# Minibinder design against a bacterial HIRAN domain-containing protein

Target, a bacterial HIRAN domain-containing protein: MRYIEHIVEPDRLLLSWQPPDGAERMRLFVAELLKNGDDADLVYLTQSDDYTLARERGFREYPGFSAAKERHDNVLPGFLKRLPPRTRRDFGVYLNAIRIRPETAISDFALLGYSGAKLPWDDFTIIHPFTSAQPPFELLVKVQGCRYLGDALQYEHLSVGMAAAFEEEPDNEKDPDAVRIMIAGRKIGYVPRGLATQVRQWTRNGFGMDATLERINGSKEAPSLFLFLAVKSLAG

Starting minibinder: DEDAPDENNINDIMELFPVSIMLYQLEPDELSSLSQDEKDKLFKKYFKLYKRIAKKHPGYSKKQIFKILMKKVKERIASR

The two are predicted to dock like this:
Amino acid sequence: MRYIEHIVEPDRLLLSWQPPDGAERMRLFVAELLKNGDDADLVYLTQSDDYTLARERGFREYPGFSAAKERHDNVLPGFLKRLPPRTRRDFGVYLNAIRIRPETAISDFALLGYSGAKLPWDDFTIIHPFTSAQPPFELLVKVQGCRYLGDALQYEHLSVGMAAAFEEEPDNEKDPDAVRIMIAGRKIGYVPRGLATQVRQWTRNGFGMDATLERINGSKEAPSLFLFLAVKSLAG
Amino acid sequence: DEDAPDENNINDIMELFPVSIMLYQLEPDELSSLSQDEKDKLFKKYFKLYKRIAKKHPGYSKKQIFKILMKKVKERIASR
């Protein structure tokens, strides 16, 4: 089991929304959360293509923050409701499940990003974009799109610790920033949109990237795969 | 009791967290007045209900199961 040793404190997070039928592969960024002192502000991305498409697909607003108003101040307490209370005696188990040691000091704002803050009753996820992150640091990468590979995934042949590689797909018509994930010469899915640009930049900057399959959950029909990615400043 | 959470099973713990978060969102004032032991018993009670709903509806997504769970919790709160 590998652990995140270097927490990157975000100055902003992305609020991601996925259409409720679950068939859509693309997550849509509808807002930013901008760190402001010990709190955060929400800004809807009303001028973005993602926001326009989200509205067409049925996005209305994040509950409690009307989309009629582009900016909402002091939203952090509302988003912390997506996390288990720190006072739970098993909070350390929660941190361990996202590969954070129980004794690690992590801010609530960072924890929203590192956990993804996903709830089963809504369609929101919070993305840490790792903007301007400098090595060394580590993160979990959820593999996107793996369920559409069927037998080509060879789910039953995957093992924790297998090395993963990243390959750019600049001729991807839907997302020219797409980065595919390869294990043993086979595509197993994609880097999430919120990280793909950064993974490309880290590769192009010559950072060492050590990615391994860290968690294999779900089933062949509904796989849930996570990589552990360690990013280092090194030659080689 | 196969429906009770196993505190040594990481998957049970990870499924219990959404139940507890839901209860804090639906019943925050009631939960704030309970001791930690009382909270733990309540969370385990509703986790068992979640598991029973999931077993009754094996084809449901987690979202569908939680929709039913949330409705049942709201009805119990309203009946008090």
């Amino acid at each position: 089991m590998r652990y995140i040793e270097h927490i990157v404190e975000p100055d902003r997070l992305l609020l991601s929304w996925q259409p409720p039928d679950g068939a859509e592969r693309m997550r849509l960024f509808v807002a930013e959360l901008l760190k402001n002192g010990d709190d955060a502000d929400l800004v809807y991305l009303t001028q973005s293509d993602d926001y326009t498409l989200a509205r067409e697909r049925g996005f209305r607003e994040y509950p409690g923050f009307s989309a009629a108003k582009e900016r909402h101040d002091n939203v952090l307490p509302g988003f912390l409701k997506r996390l288990p209370p720190r006072t739970r005696r098993d909070f350390g188990v929660y941190l361990n499940a996202i590969r954070i040691r129980p004794e690690t000091a992590i801010s609530d704002f960072a924890l929203l990003g590192y956990s993804g803050a996903k709830l089963p009753w809504d369609d929101f996820t919070i993305i840490h974009p790792f903007t301007s992150a400098q090595p060394p640091f580590e993160l979990l990468v959820k593999v996107q799109g793996c369920r559409y590979l069927g037998d080509a995934l060879q789910y039953e042949h995957l093992s924790v610790g297998m090395a993963a590689a990243f390959e750019e797909e600049p001729d991807n018509e839907k997302d020219p920033d797409a980065v595919r994930i390869m294990i043993a010469g086979r595509k197993i899915g994609y880097v999430p949109r919120g990280l793909a640009t950064q993974v490309r930049q880290w590769t192009r900057n010559g950072f060492g990237m050590d990615a391994t399959l860290e968690r294999i959950n779900g089933s062949k029909e509904a796989p849930s795969l996570f990589l552990f990615l360690a990013v280092k400043s090194l030659a080689g | 009791d196969e429906d009770a959470p196993d505190e040594n099973n990481i998957n049970d713990i990870m499924e219990l967290f959404p139940v507890s978060i839901m209860l804090y969102q639906l019943e925050p004032d009631e939960l704030s007045s309970l001791s930690q032991d009382e909270k733990d018993k309540l969370f385990k009670k509703y986790f068992k209900l979640y598991k029973r709903i999931a077993k009754k509806h094996p084809g449901y997504s987690k979202k569908q199961i939680f929709k039913i769970l949330m409705k049942k919790v709201k009805e119990r709160i309203a009946s008090r």

All structures and outcomes here come from computational prediction, and none has been confirmed by experiment.

## Trial 1: F66V

F66, in the binder's helix 4, rests against target P120 and W121. With valine there, the design scores far below the starting sequence, our first baseline. No reliable complex emerges, probably because valine is too short to cover those two rings.

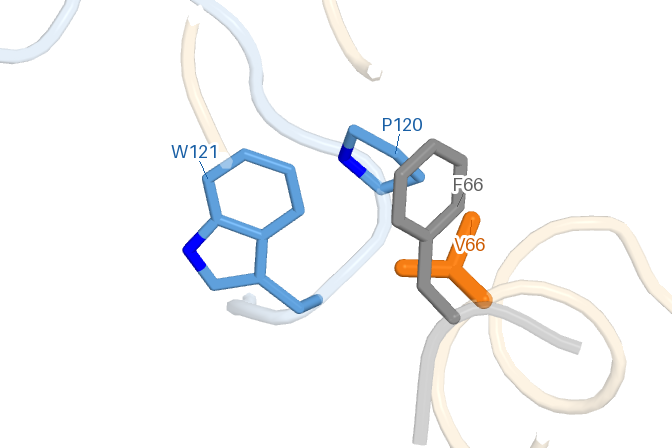
F66V near target P120 and W121, with the old side chain gray, the new one orange and target residues blue. Dashes in these pictures mark polar contacts in a single prediction; the text goes by what most predictions agree on, which may be fewer bonds.

## Trial 2: Q25A

Binder Q25, in helix 1, hydrogen-bonds to the backbone of target K81. Predicted affinity decreases sharply with alanine. The residue keeps no steady contact and the binder shifts, suggesting that this position needs enough length to reach the target.

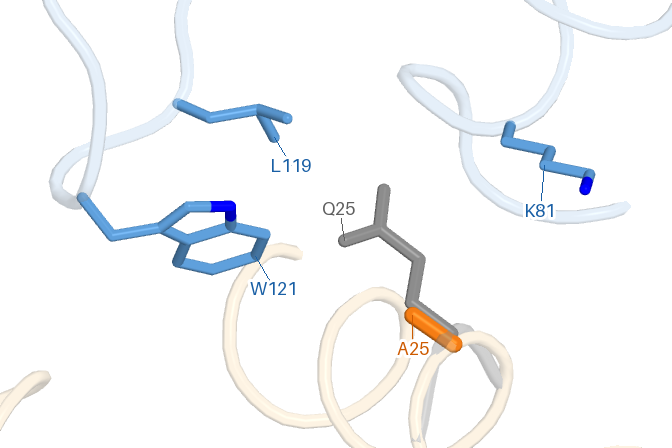
Q25A near target K81, L119 and W121.

## Trial 3: Q25F, F43Y, K63T, F66R

Besides Q25 and F66, this changes binder F43 in helix 3, which leans on target R88, and K63 in helix 4, which touches target P120 and W121 and pairs with D123. The set is computed to be highly unfavorable, and the docking becomes uncertain. Losing both a salt bridge and an aromatic ring could explain it, though no mutation is isolated.

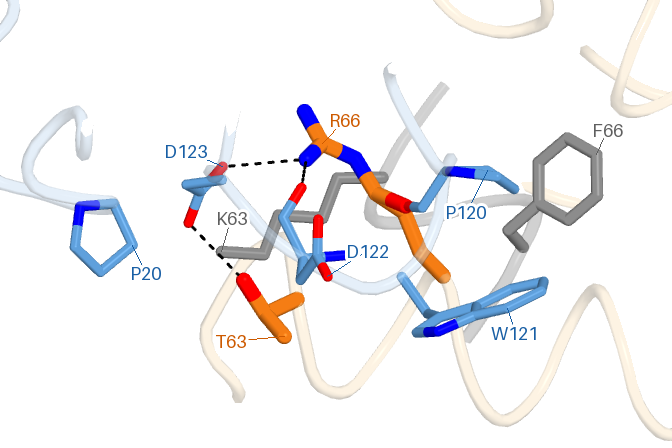
F66R and K63T near target P120, W121 and D123.

## Trial 4: Q25M, Q36I, K62V, F66I

Q25 and F66 change again, along with binder Q36 (helix 3) and K62 (helix 4), which graze target T87 and P120 respectively. Computed binding goes down steeply, leaving no trustworthy pose. Isoleucine at 66 may share valine's shortcoming, but the other mutations could contribute.

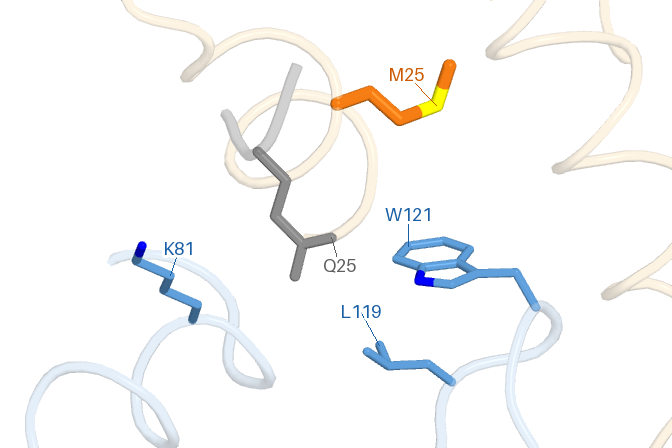
Q25M laid onto the baseline pose, near target K81, L119 and W121.

## Trial 5: I10T, Q25H, K62T, K63M

Binder I10, in helix 1, lies against target A97 and is mutated together with Q25, K62 and K63. The variant is expected to be a weaker binder. H25 keeps the bond to target K81 and adds W121, while T62 and M63 touch P120. However, the D123 salt bridge is gone, and binder T10 and M14 leave A97 for the region around target R215. Either loss might be responsible.

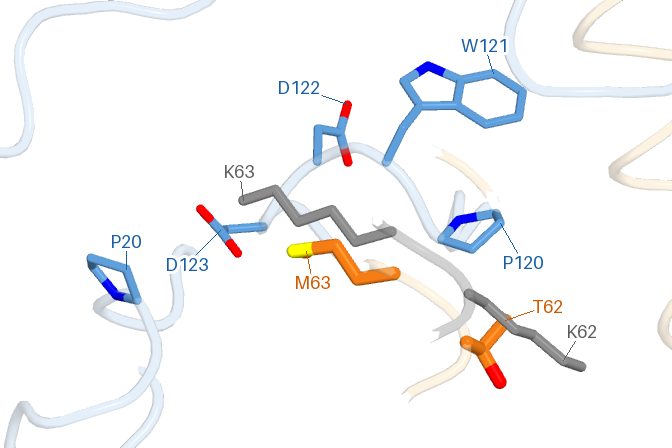
K63M and K62T near target P120, W121 and D123.

## Trial 6: F17Q

Binder F17, in helix 1, sits among target P84, R88, D90 and Y94. Glutamine scores far below the baseline, with no dependable placement of the binder. A flexible amide is presumably a poor partner for the proline and tyrosine rings.

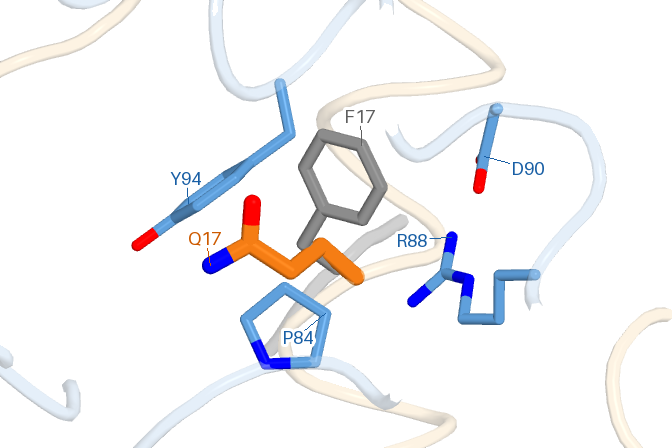
F17Q near target P84, R88, D90 and Y94.

## Trial 7: E7P

E7 lies in the binder's loop before helix 1 and has no consistent target contact. Predicted affinity increases with proline, and this becomes the baseline. P7 also stays clear of the target, although binder Q36 now meets target R89. Proline may stiffen the loop, but the contacts offer no direct explanation.

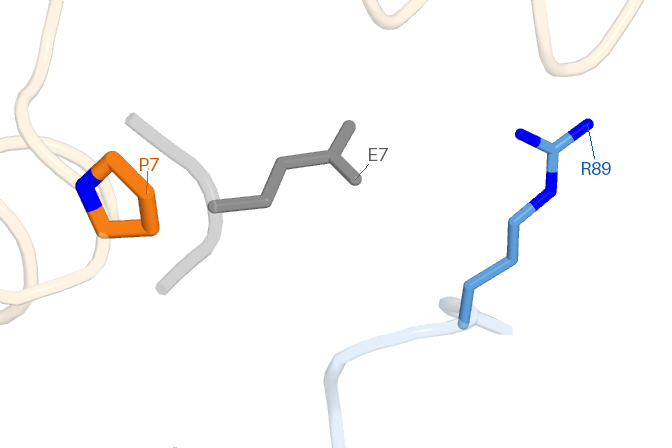
E7P shown with target R89.

## Trial 8: F17N

Asparagine now replaces the binder phenylalanine lying against target P84 and Y94. Computed binding goes down. N17 still touches both and hydrogen-bonds to R88, but its D90 contact disappears and binder M14 leaves target A97. The new bond apparently cannot make up for the lost nonpolar surface.

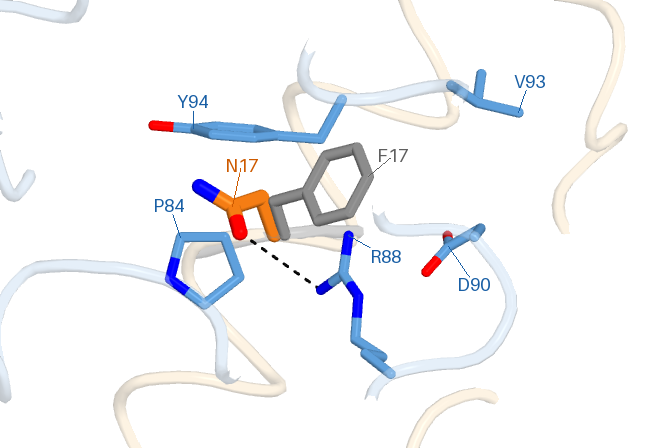
F17N near target P84, R88, D90, V93 and Y94.

## Trial 9: F17I

The same binder ring, between target P84, R88, D90 and Y94, becomes isoleucine. Predicted affinity is essentially unchanged, so F17 stays. I17 holds P84 and Y94 while binder I13 picks up target D90. Suitably sized hydrophobic bulk seems to matter more here than aromaticity.

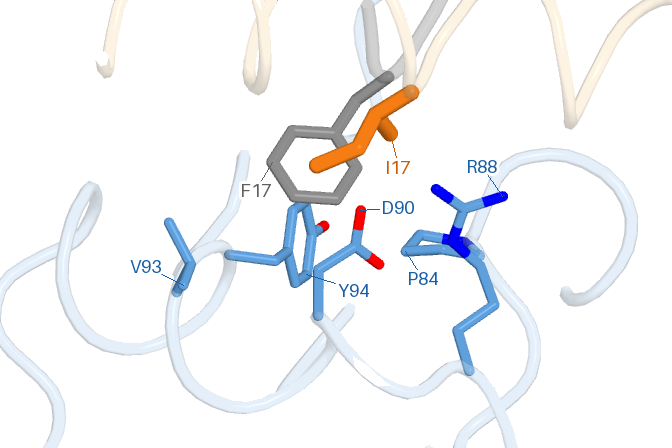
F17I near target P84, R88, D90, V93 and Y94.

## Trial 10: P18R, F43R, K63R, F66I

Binder P18 (helix 1), K63 and F66 all touch target P120, while F43 lies on target R88. This combination is expected to be a much weaker binder, and its pose is unresolved. Placing arginine against R88 could cause repulsion, and the ring at 66 is again missing, but the effects cannot be separated.

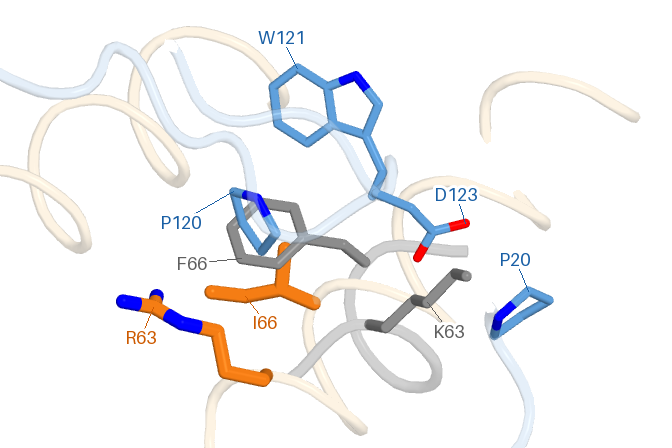
K63R and F66I laid onto the baseline pose, near target P120, W121 and D123.

## Trial 11: I21W

Binder I21, in helix 1, nestles among target R82, L83, P84, L119 and W121. Tryptophan is computed to be strongly unfavorable and yields no credible complex. Such an enclosed site likely has no room for an indole.

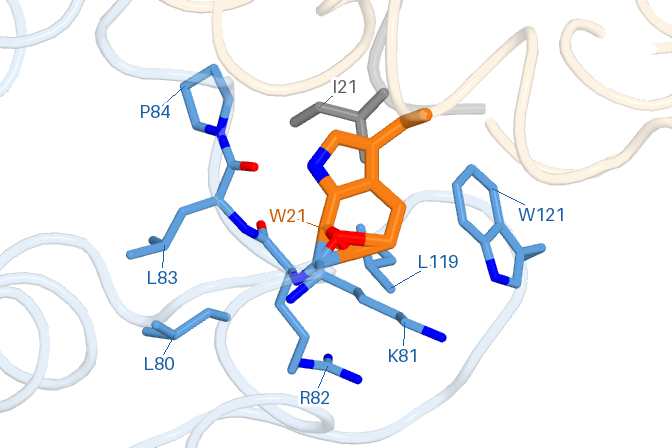
I21W near target R82, L83, P84, L119 and W121.

## Trial 12: F17W

Tryptophan is next tried in place of binder F17, which spans target P84, R88, D90 and Y94. It scores below the baseline. Of those partners W17 keeps only Y94, and binder M14 comes off target A97, so the larger ring probably cannot seat properly.

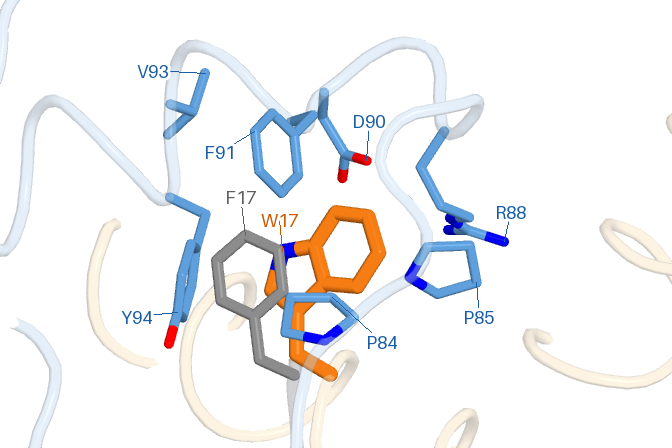
F17W near target P84, R88, D90 and Y94.

## Trial 13: M22T, Q36D, D37Q, K62I

Binder M22, in helix 1, touches target W121, and K62 brushes P120. In helix 3, Q36 lies against target R89 and D37 forms a salt bridge with it. Predicted affinity decreases greatly, and no convincing pose remains. Weakening the W121 and R89 contacts at once is one possible cause.

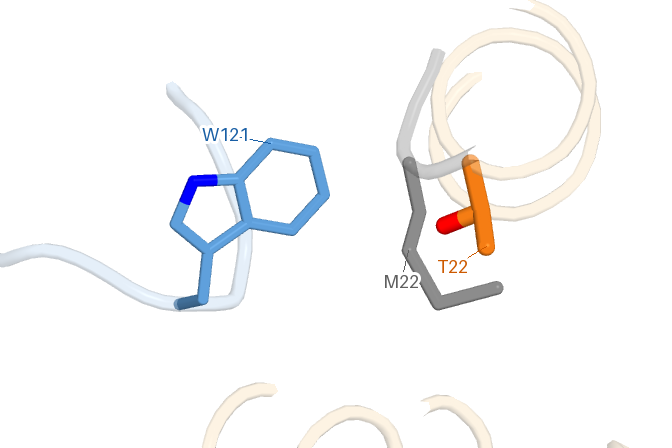
M22T beside target W121.

## Trial 14: K39Q

Binder K39, in helix 3, makes no lasting contact with the target. With glutamine, computed binding goes up, and the mutation joins the baseline. Q39 hydrogen-bonds to target R88, which also gains binder Y24 while releasing F17 and S20. Binder Q36 adds a bond to the target's T87 backbone. A neutral amide plausibly suits this arginine-rich loop better than another positive charge.

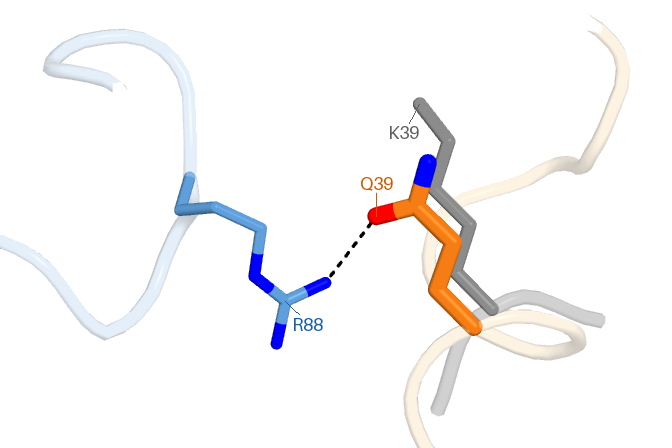
K39Q beside target R88.

## Trial 15: F66W

Binder F66, covering target P120 and W121, is enlarged to tryptophan. The design scores about level with the baseline and is not kept. W66 retains both partners, while binder K62 takes over from K63 on P120. The patch appears to accept either large aromatic ring.

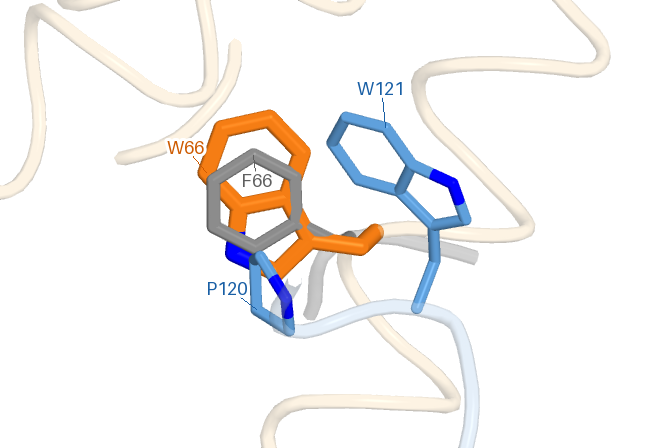
F66W near target P120 and W121.

## Trial 16: M14E, F17L, Q25D, Q36E

In binder helix 1, M14 touches target A97, F17 contacts P84, D90, V93 and Y94, and Q25 bonds to K81. Binder Q36 hydrogen-bonds along target T87, R88 and R89. The mutations together are computed to be very unfavorable. E14 gains a salt bridge to target R215, but L17 holds only P84 and Y94, D25 loses contact, and E36 loses its bonds to T87 and R88. Added negative charge seems a poor trade for that close fit.

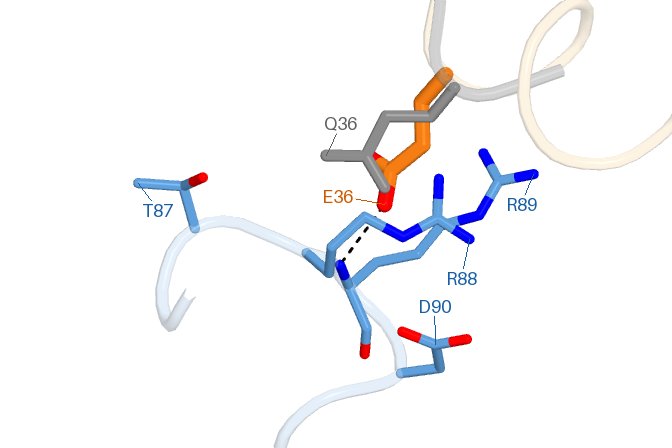
Q36E near target T87, R88, R89 and D90.

## Trial 17: D6N, P18N, Q25I, F66W

Binder D6 sits in the early loop without a steady contact, P18 and F66 touch target P120 (F66 also W121), and Q25 bonds to the target's K81 backbone. The variant is expected to be a stronger binder, and all four mutations carry forward.

N6 remains out of contact, N18 and W66 keep their predecessors' partners, and I25 lies against K81, so that hydrogen bond appears dispensable. Binder M14 moves from target A97 to Y94, and I10 settles on A97. F66W alone was neutral, which points to the other mutations or their combination.

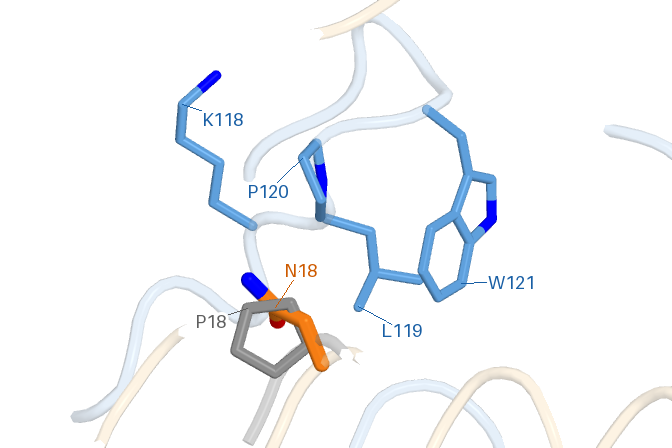
P18N near target K118, L119, P120 and W121.

## Trial 18: Q36S

Binder Q36 hydrogen-bonds to target R88 and the backbone of T87 and R89. Serine leaves computed binding about the same, so glutamine stays. S36 touches only R89, and binder Q39 and D40 lose their bonds to R88 as F17 returns to it. The contacts do not explain why these losses cost so little.

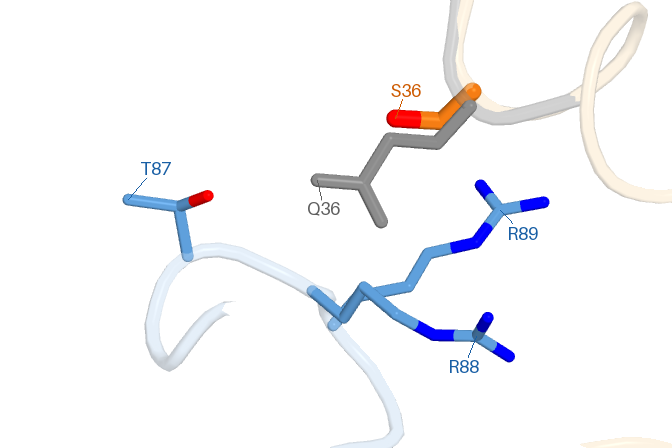
Q36S near target T87, R88 and R89.

## The final design and what the predictions favor

The best design comes from trial 17 and carries D6N, E7P, P18N, Q25I, K39Q and F66W. It scores far above the start, with a confidently predicted interface.

Final sequence: DEDAPNPNNINDIMELFNVSIMLYILEPDELSSLSQDEQDKLFKKYFKLYKRIAKKHPGYSKKQIWKILMKKVKERIASR

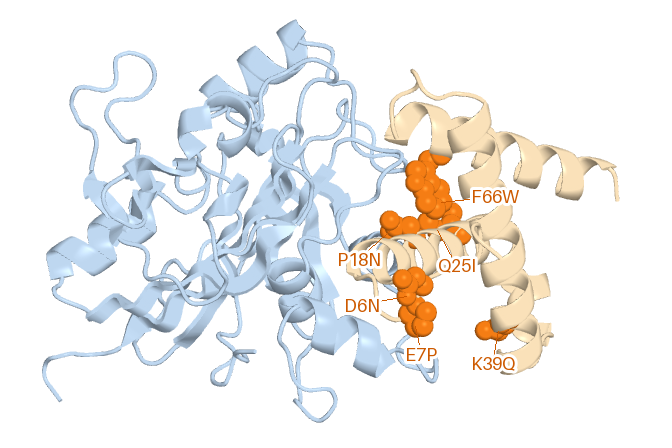
The final complex, with the target pale blue, the binder pale orange and side chains that differ from the start as orange spheres.

The predictions favor a well-fitted hydrophobic center. Binder position 21 suits isoleucine among target L83, P84, L119 and W121, and position 17 suits phenylalanine or isoleucine against P84 and Y94. Position 66 needs a large aromatic over target P120 and W121, with binder M22 and M70 nearby. Position 25 should reach target K81, as glutamine and isoleucine do.

At the target's R88 and R89, the favored binder surface offers amides and acids: Q39, D37 and D40, with position 36 more forgiving. Binder K63 pairs with target D123, though it was never tested alone, and proline is favored at loop position 7.

The predictions argue against tryptophan at binder positions 17 or 21, polar amides at 17, alanine at 25, valine at 66 and lysine at 39. They also caution against giving up close packing to gain a hydrogen bond or salt bridge.